Scientist: A lone methionine sits among the alanines, leucines and charged residues of a mostly helical site on SmbP, a metal-binding protein from Methylococcales. I have it paired with a 67-residue minibinder.

The target sequence is MKLTNIKFTSLWAGIVLSFCSLSAYAAENHMEQALKHAEASAKASDGKSIAEHAETALKHAKVSDEHLDAGIKSLDEAIEHGKQGHSDLAKKAAEEAVTHLKAAK

The starting binder is NILKKMMKLAKKIKKILSGTLKKVKKAAKKSKGGGKSSKELKKAIKILSKVIKIIKKIQKKIKKIAQ

Here is the predicted structure of the unmutated complex.
Amino acid sequence: MKLTNIKFTSLWAGIVLSFCSLSAYAAENHMEQALKHAEASAKASDGKSIAEHAETALKHAKVSDEHLDAGIKSLDEAIEHGKQGHSDLAKKAAEEAVTHLKAAK
Amino acid sequence: NILKKMMKLAKKIKKILSGTLKKVKKAAKKSKGGGKSSKELKKAIKILSKVIKIIKKIQKKIKKIAQ
């Protein structure tokens, strides 16, 4: 069983980690989520519902754009490492790029 | 293959939202009266336009990588 000090720090860290975990789990495949809400926006019959789904689609499209930027940066790093003969770093950067591109998809 | 899938998704989203934007603009024109319904439709037009803009930006980035 853990000390009260650890419980207090763990509660704060747990709150932050819970937000990150829920966001990451629910928010992965951001372009696919943007498509889902674009379709819902197209099916909606009132301006409020159209705007709400469009706003959710916008949120996901923005996150997809950010992951795409990070993926491009990781690809550039992999290329630079490859030119320097740093095979392990190049492989690691390429794996990071794939992770970002999967999240952006 | 991931980038190819993203381009496919982007094209589909853009097509759907362009059609939706056209319908919302038509509805907003019909209901011009400054009421709540007209305000909501104008808000939807703004948001839809923003989504289309960011999708075009994403497509541009994907094309750059593919070169």

How do they meet?

Colleague: Every structure here is a prediction, and every effect on binding is judged from those models rather than measured. The binder's first helix passes that methionine, target M31, and runs along target L35, A38 and A42. Its second follows the target from G47 to I72. Each mutant is built on the reference, the best design so far.

Scientist: Suppose L9E/E40F/I65K were present. Would this become a poorer binder?

Colleague: Yes, a far poorer one in the prediction. Binder L9 lies against target M31 and E32, and glutamate there puts like charges together, a plausible cost. Binder F40 keeps the old contacts, and K65 gains a salt bridge to target D76, which does not rescue the set.

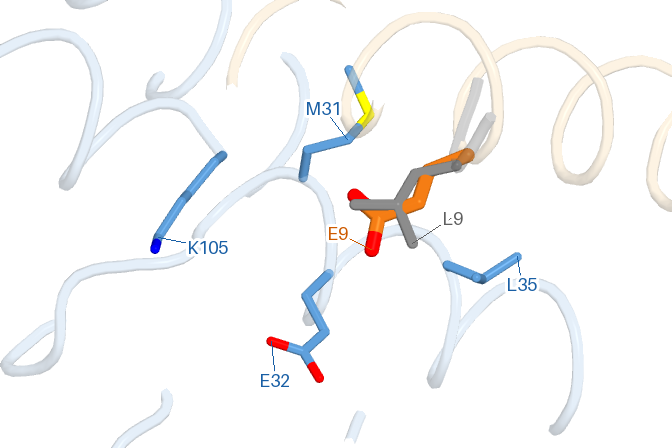
L9E beside target M31, E32, L35 and K105, with the old side chain gray, the new one orange and target residues blue. Throughout, dashed lines are the polar contacts of just the one model drawn; the description keeps to bonds found in a majority of the models.

Scientist: In the model, does V24S/I54V tighten or loosen the complex?

Colleague: It tightens the modelled complex, and this becomes the reference. Binder S24 only grazes target I50, where valine rested, while the smaller V54 still meets target A61 and K62. Binder L41 now reaches target G47. Less bulk may let the helices settle, though neither replacement can be credited alone.

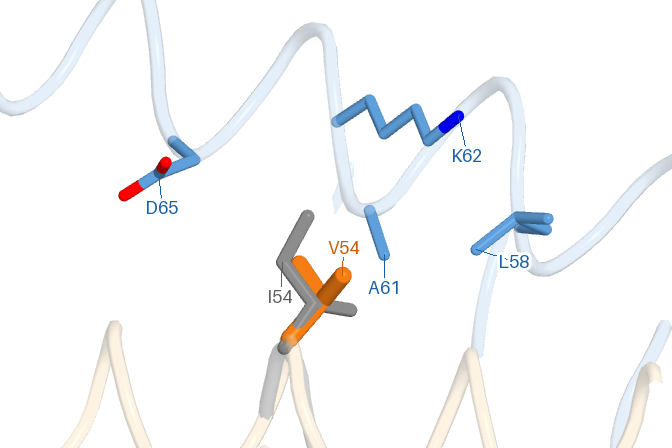
I54V with target L58, A61, K62 and D65.

Scientist: Is binding increased, decreased or unchanged with L41T/K61N?

Colleague: Greatly decreased, as predicted, and the pose shifts. Binder K61 forms salt bridges with target D65 and D69, whereas the shorter, neutral asparagine hydrogen-bonds to D69 and touches I72. Binder T41 lets go of target G47. Losing the charge pairing is a likely contributor.

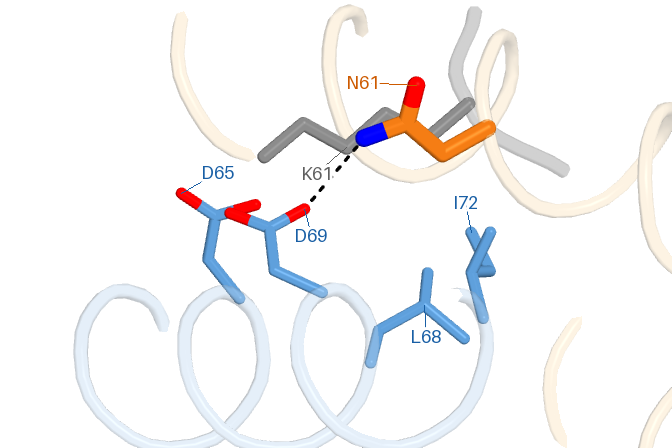
K61N with target D65, L68, D69 and I72.

Scientist: Would L9N/K50E make it a poorer binder?

Colleague: No, it is predicted to be about as good, so the reference stays. Binder position 9 trades target M31 and E32 for L35. Position 50 lies against target L58 with either charge, which suggests that its aliphatic stem does the work.

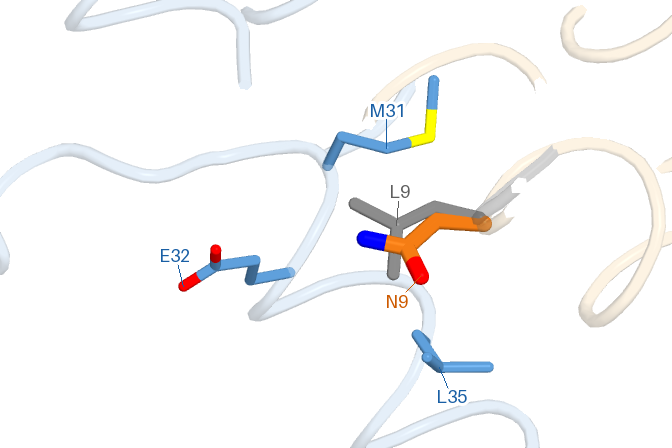
L9N with target M31, E32 and L35, the old binder laid onto the new pose.

Scientist: Does L9N/G33P/K64L/I65L tighten or loosen the complex?

Colleague: It tightens the computed complex, and all four carry forward. Binder N9 again moves to target L35, and L65 keeps isoleucine's contact with target I72, which binder K61 now also reaches. Binder P33, in the loop, and L64 make no steady contact, so the interface does not clearly explain the gain.

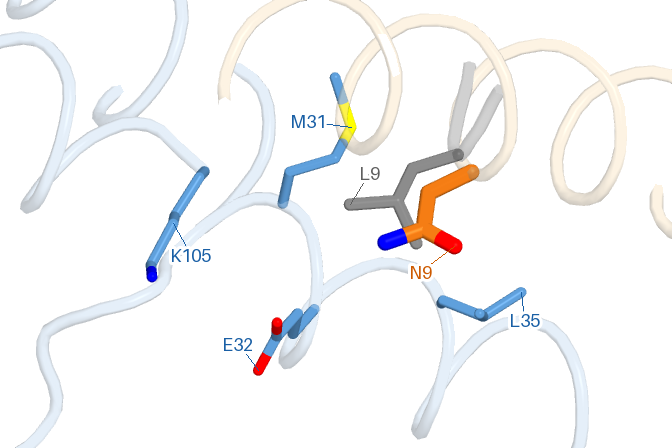
L9N with target M31, E32, L35 and K105.

Scientist: How would you classify binding with I2M/K43T/A66S?

Colleague: Increased in the prediction, making this the reference. Binder M2 covers target L101 and K105, as isoleucine did. Binder T43 brushes target A51, and S66 stays clear. Elsewhere, binder L48 gains target I50 and binder L64 gains target I72, so the benefit may lie in how the second helix sits.

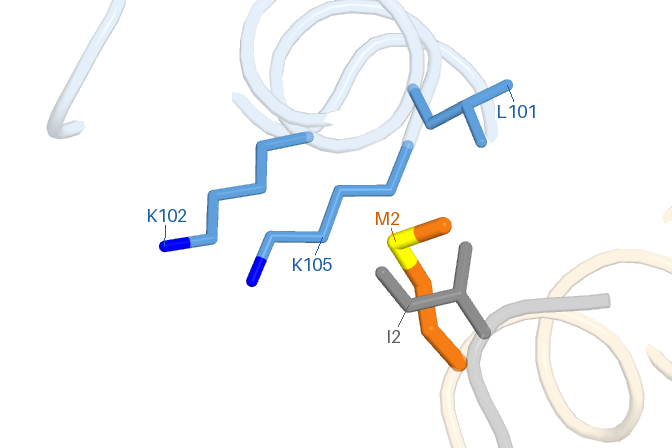
I2M with target L101, K102 and K105.

Scientist: Suppose E40W/L41N/T43M were present. Would binding suffer?

Colleague: Yes, predicted binding is poorer. Tryptophan removes the like-charge pairing of binder E40 with target D46 and adds contact with target A51, while binder M43 still only brushes that alanine. But binder N41 hardly reaches target G47, and binder L48 leaves target I50. That lost nonpolar contact may outweigh the gain.

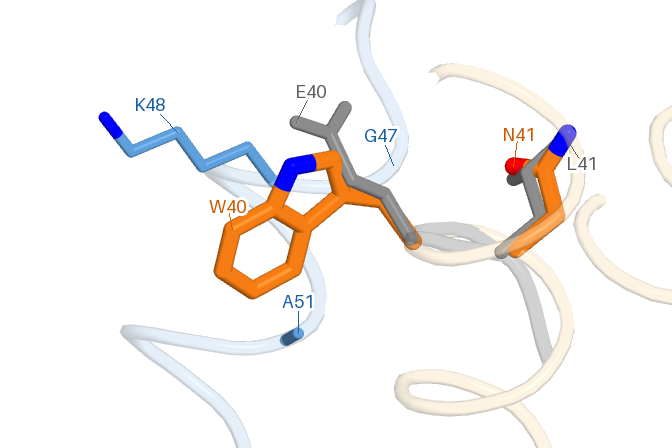
E40W and L41N with target G47, K48 and A51, the old binder laid onto the new pose.

Scientist: Does A44G/K50F/K61H tighten or loosen the modelled complex?

Colleague: It loosens it greatly. Binder A44 nestles against target I50 and A51; glycine nearly loses both and generally destabilizes helices. Binder H61 offers a hydrogen bond to target D65 in place of lysine's salt bridges. Binder F50 keeps target L58, so I suspect the other two more.

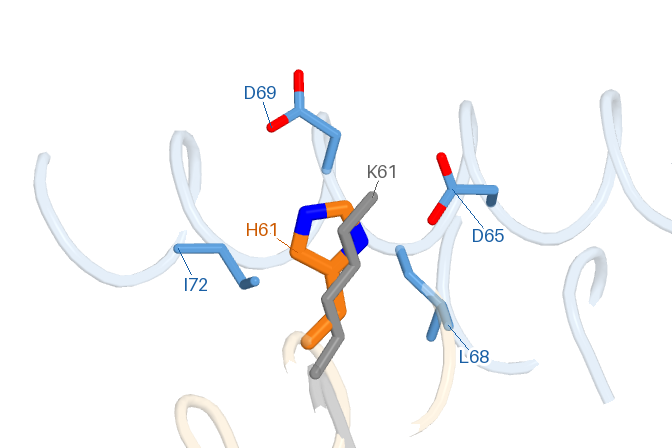
K61H with target D65, L68, D69 and I72.

Scientist: Classify the effect of I16L/A44L/I47E on binding.

Colleague: Sharply decreased in the prediction, with no reliable docking left to inspect. In the reference, binder I16 meets target A38 and E39, binder A44 meets target I50 and A51, and binder I47 meets target A51, A54 and E55. Leucine might crowd alanine's spot, and glutamate might repel target E55, but that is conjecture.

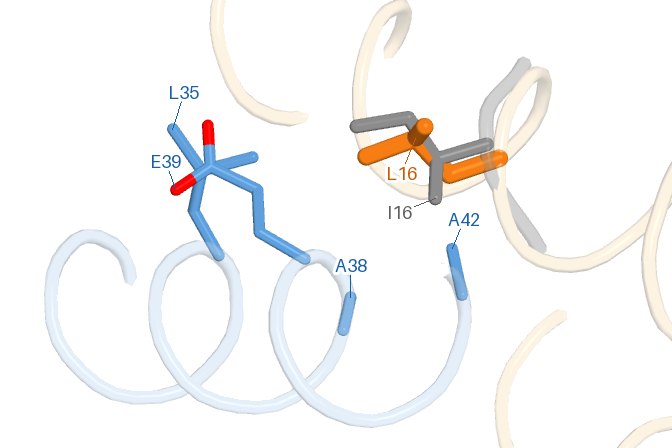
I16L with target L35, A38, E39 and A42.

Scientist: Would it be a poorer binder with M6L/T20F/I55M?

Colleague: Yes, far poorer in the model. Binder L6 adds target M31, binder F20 spreads from target A42 to S41 and I50, and binder M55 presses more firmly on target M31 and A61. Yet binder I16 loses target A38 and E39. Perhaps the added bulk levers that part of the first helix away.

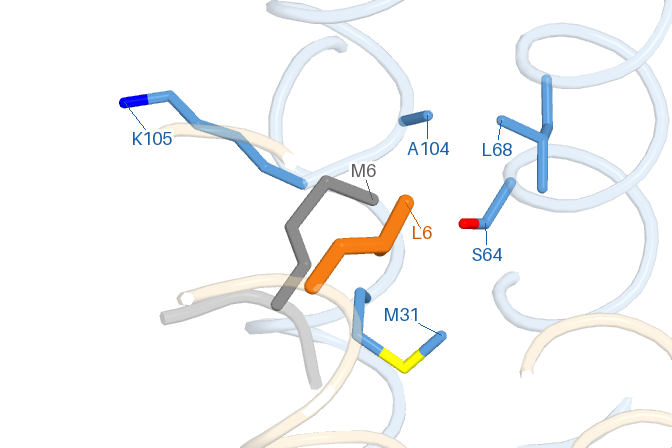
M6L with target M31, S64, L68, A104 and K105.

Scientist: Is the complex tighter or looser with E40R/L41R/L48I/I58L?

Colleague: Looser, as modelled. Binder R40 ends the like-charge pairing, and L58 keeps isoleucine's partners while adding target S64. However, binder R41 only skims the target around G47, and binder I48 only skims target I50 and A54, where the leucines both sat snugly. Those slackened contacts may be the cost.

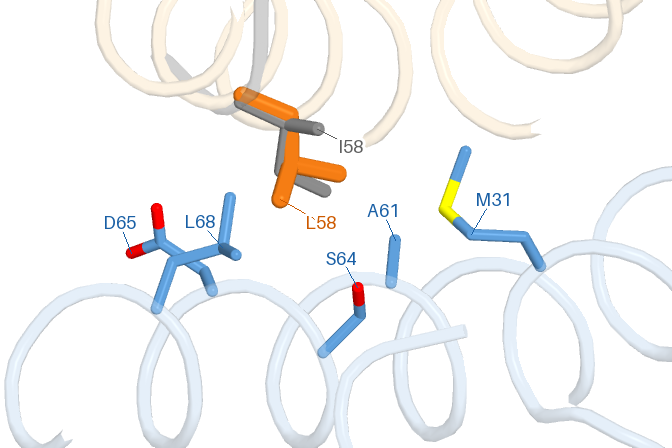
I58L with target M31, A61, S64, D65 and L68.

Scientist: And E40D/K57R: increased, decreased or unchanged?

Colleague: Predicted binding is essentially unchanged, and the reference stays. The shorter binder D40 keeps target G47 and K48 without crowding the charge of D46. Binder R57 forms a salt bridge with target D65, which lysine only grazed. Both look helpful, so the contacts don't explain the flat result.

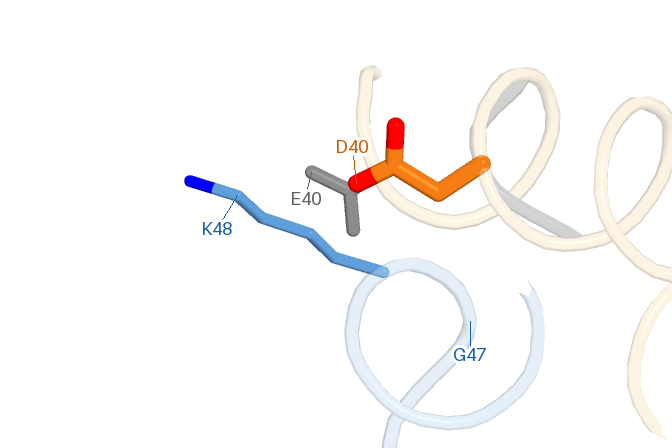
E40D with target G47 and K48.

Scientist: Suppose I47N/V54F were present. Would it bind less well?

Colleague: Yes, according to the prediction. Binder N47 hydrogen-bonds to the backbone of target A51, but puts a polar group on an alanine patch that isoleucine covered. Binder F54 trades target A61 for L58, perhaps because the ring cannot fit where valine does. Either could be responsible.

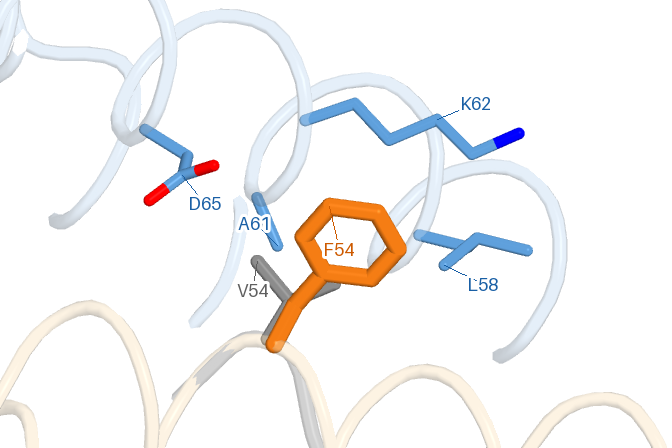
V54F with target L58, A61, K62 and D65.

Scientist: Does M6P/I55S/I58M/L65I tighten or loosen the complex?

Colleague: Neither; the modelled complex holds about as well, and nothing carries forward. Binder P6 gives up target L68 and A104, and S55 loses an already faint contact. Binder M58 keeps target M31, A61, D65 and L68 and adds S64, while binder I65 adds target L75. Gains and losses may cancel.

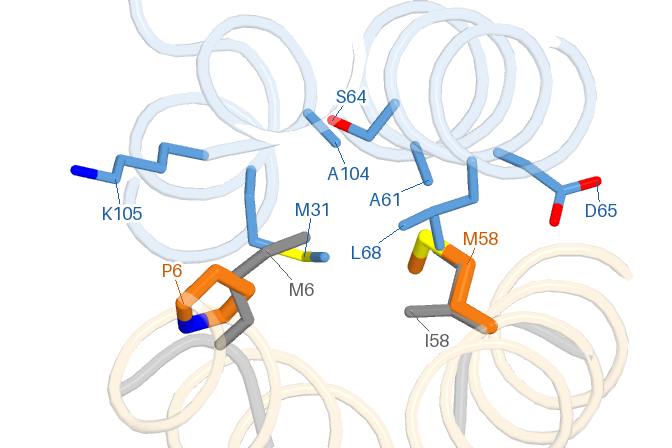
I58M and M6P with target M31, A61, S64, D65, L68, A104 and K105.

Scientist: How do you classify binding with I16L/I58K?

Colleague: Greatly decreased in the model. Binder L16 retains target A38 and E39. Binder K58 hydrogen-bonds to target S64 but abandons A61 and L68, which isoleucine covered. A charge in that largely nonpolar niche is the likelier problem, although leucine is not cleared.

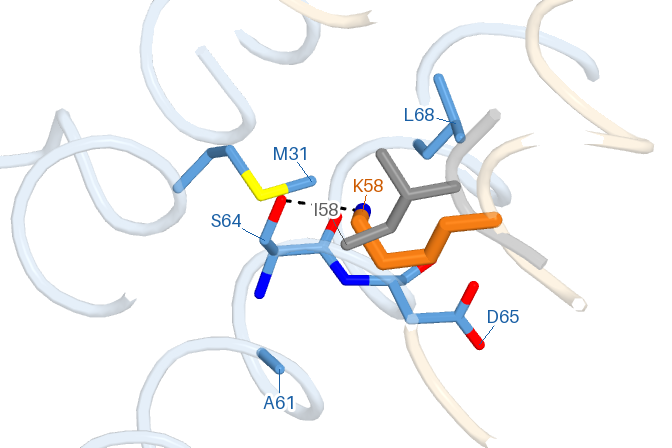
I58K with target M31, A61, S64, D65 and L68.

Scientist: Would S31Q/K50E/V51A/I62V leave a poorer binder?

Colleague: No, one predicted to be about as good, so the reference holds. Binder E50 and A51 both still touch target L58, and binder V54 joins them, perhaps making up for the smaller alanine. Binder Q31 stays off the target, and V62 brushes target L68 as isoleucine did.

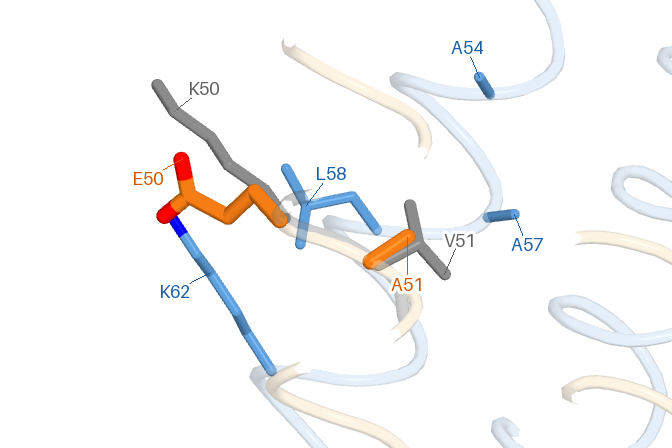
V51A and K50E with target A54, A57, L58 and K62.

Scientist: Does K26R/S31Q/V51A/K57R tighten or loosen things?

Colleague: Neither, in the computed complex, and the reference stays. Binder positions 26 and 31 make no steady contact before or after. Binder A51 keeps target L58, and binder R57 again bridges to target D65 with no net gain.

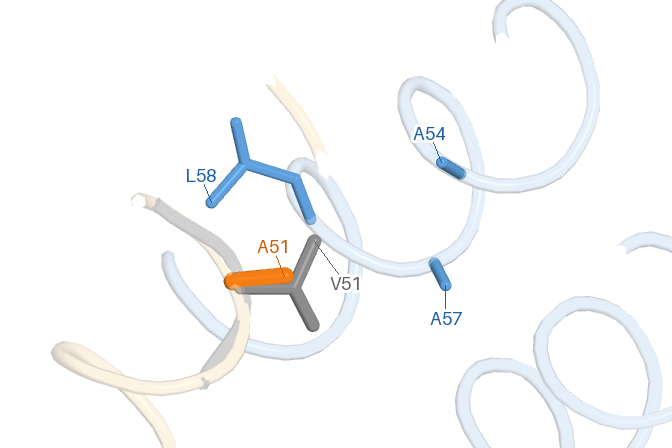
V51A with target A54, A57 and L58.

Scientist: Classify the effect of E40W/I47W.

Colleague: Predicted binding is decreased. Both rings reach further, binder W40 to target A51 and binder W47 to target L58. Meanwhile binder L48 leaves target I50, and binder I58 leaves target A61. The tryptophans may prop the helix off a surface that has little room for them.

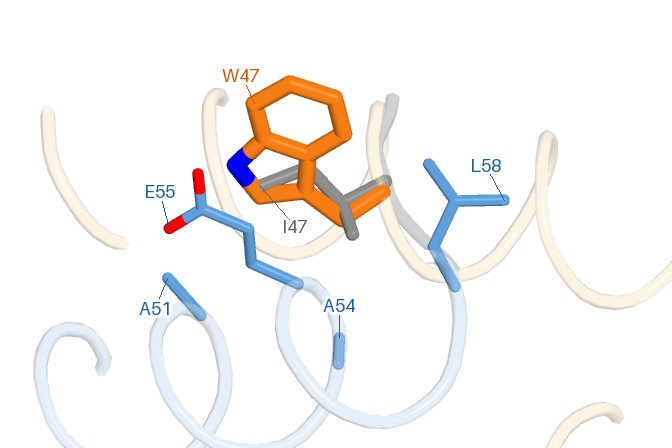
I47W with target A51, A54, E55 and L58.

Scientist: Suppose K50H/V51L/V54I/K61E were present. Would this be a poorer binder?

Colleague: Yes, poorer in the prediction. Binder E61 faces target D65 and D69 with a like charge where lysine paired with them, the most obvious suspect. Binder H50 and L51 keep target L58, with L51 adding A57, while binder I54 loses target K62 and D65.

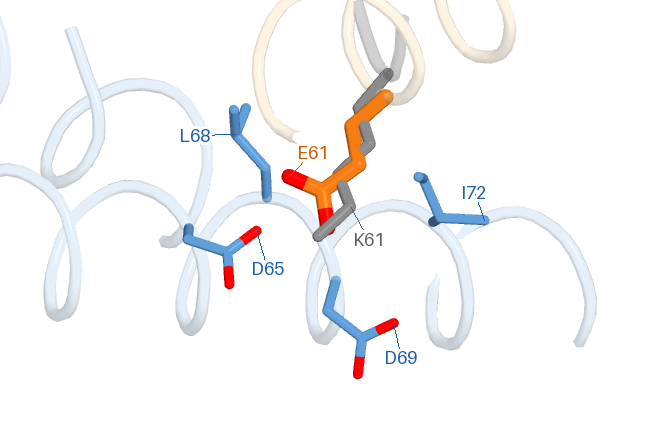
K61E with target D65, L68, D69 and I72.

Scientist: Which design is best overall?

Colleague: The one carrying I2M/L9N/V24S/G33P/K43T/I54V/K64L/I65L/A66S. It is predicted to bind far better than the start, with a confidently modelled interface.

Its sequence is NMLKKMMKNAKKIKKILSGTLKKSKKAAKKSKPGGKSSKELKTAIKILSKVIKVIKKIQKKIKLLSQ

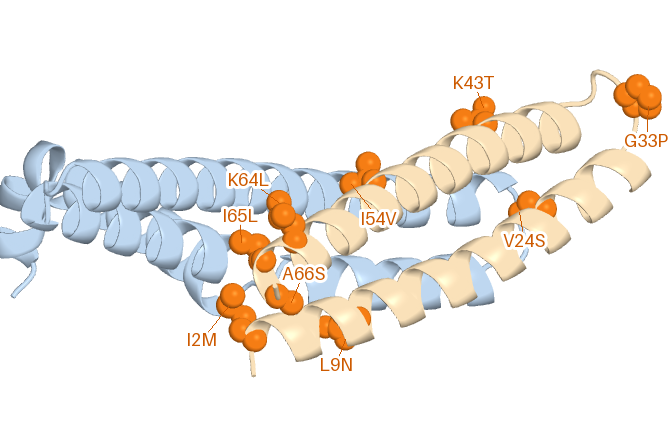
The final complex, with the target pale blue, the binder pale orange and side chains that differ from the start as orange spheres.

Scientist: So what does this target want from a binder?

Colleague: The predictions favor close, modestly sized nonpolar side chains with a well-placed positive charge, though replacements come in groups, so each assignment is an inference. On the binder's second helix, that means leucines at 41 and 48 against target G47, I50 and A54, alanine at 44, isoleucine at 47 over the alanine patch, and valine at 54. Binder position 58 suits isoleucine or methionine between target M31 and L68. Binder K61 pairs with target D65 and D69, and every mutant that replaces it fares worse. Binder leucines at 64 and 65 cover target I72.

On the first helix, binder M2 and M6 lie against the target's C-terminal end, while binder I13, I16, L17 and T20 follow the target from A34 to A42. Binder positions 26, 31, 50, 51 and 57 appear more forgiving.

The predictions disfavor an acid at binder position 9 or 61, polar groups at 41, 47 or 58, and large rings at 20, 40, 47 or 54. An extra contact or salt bridge seems to count for little when the neighboring side chains lose their fit.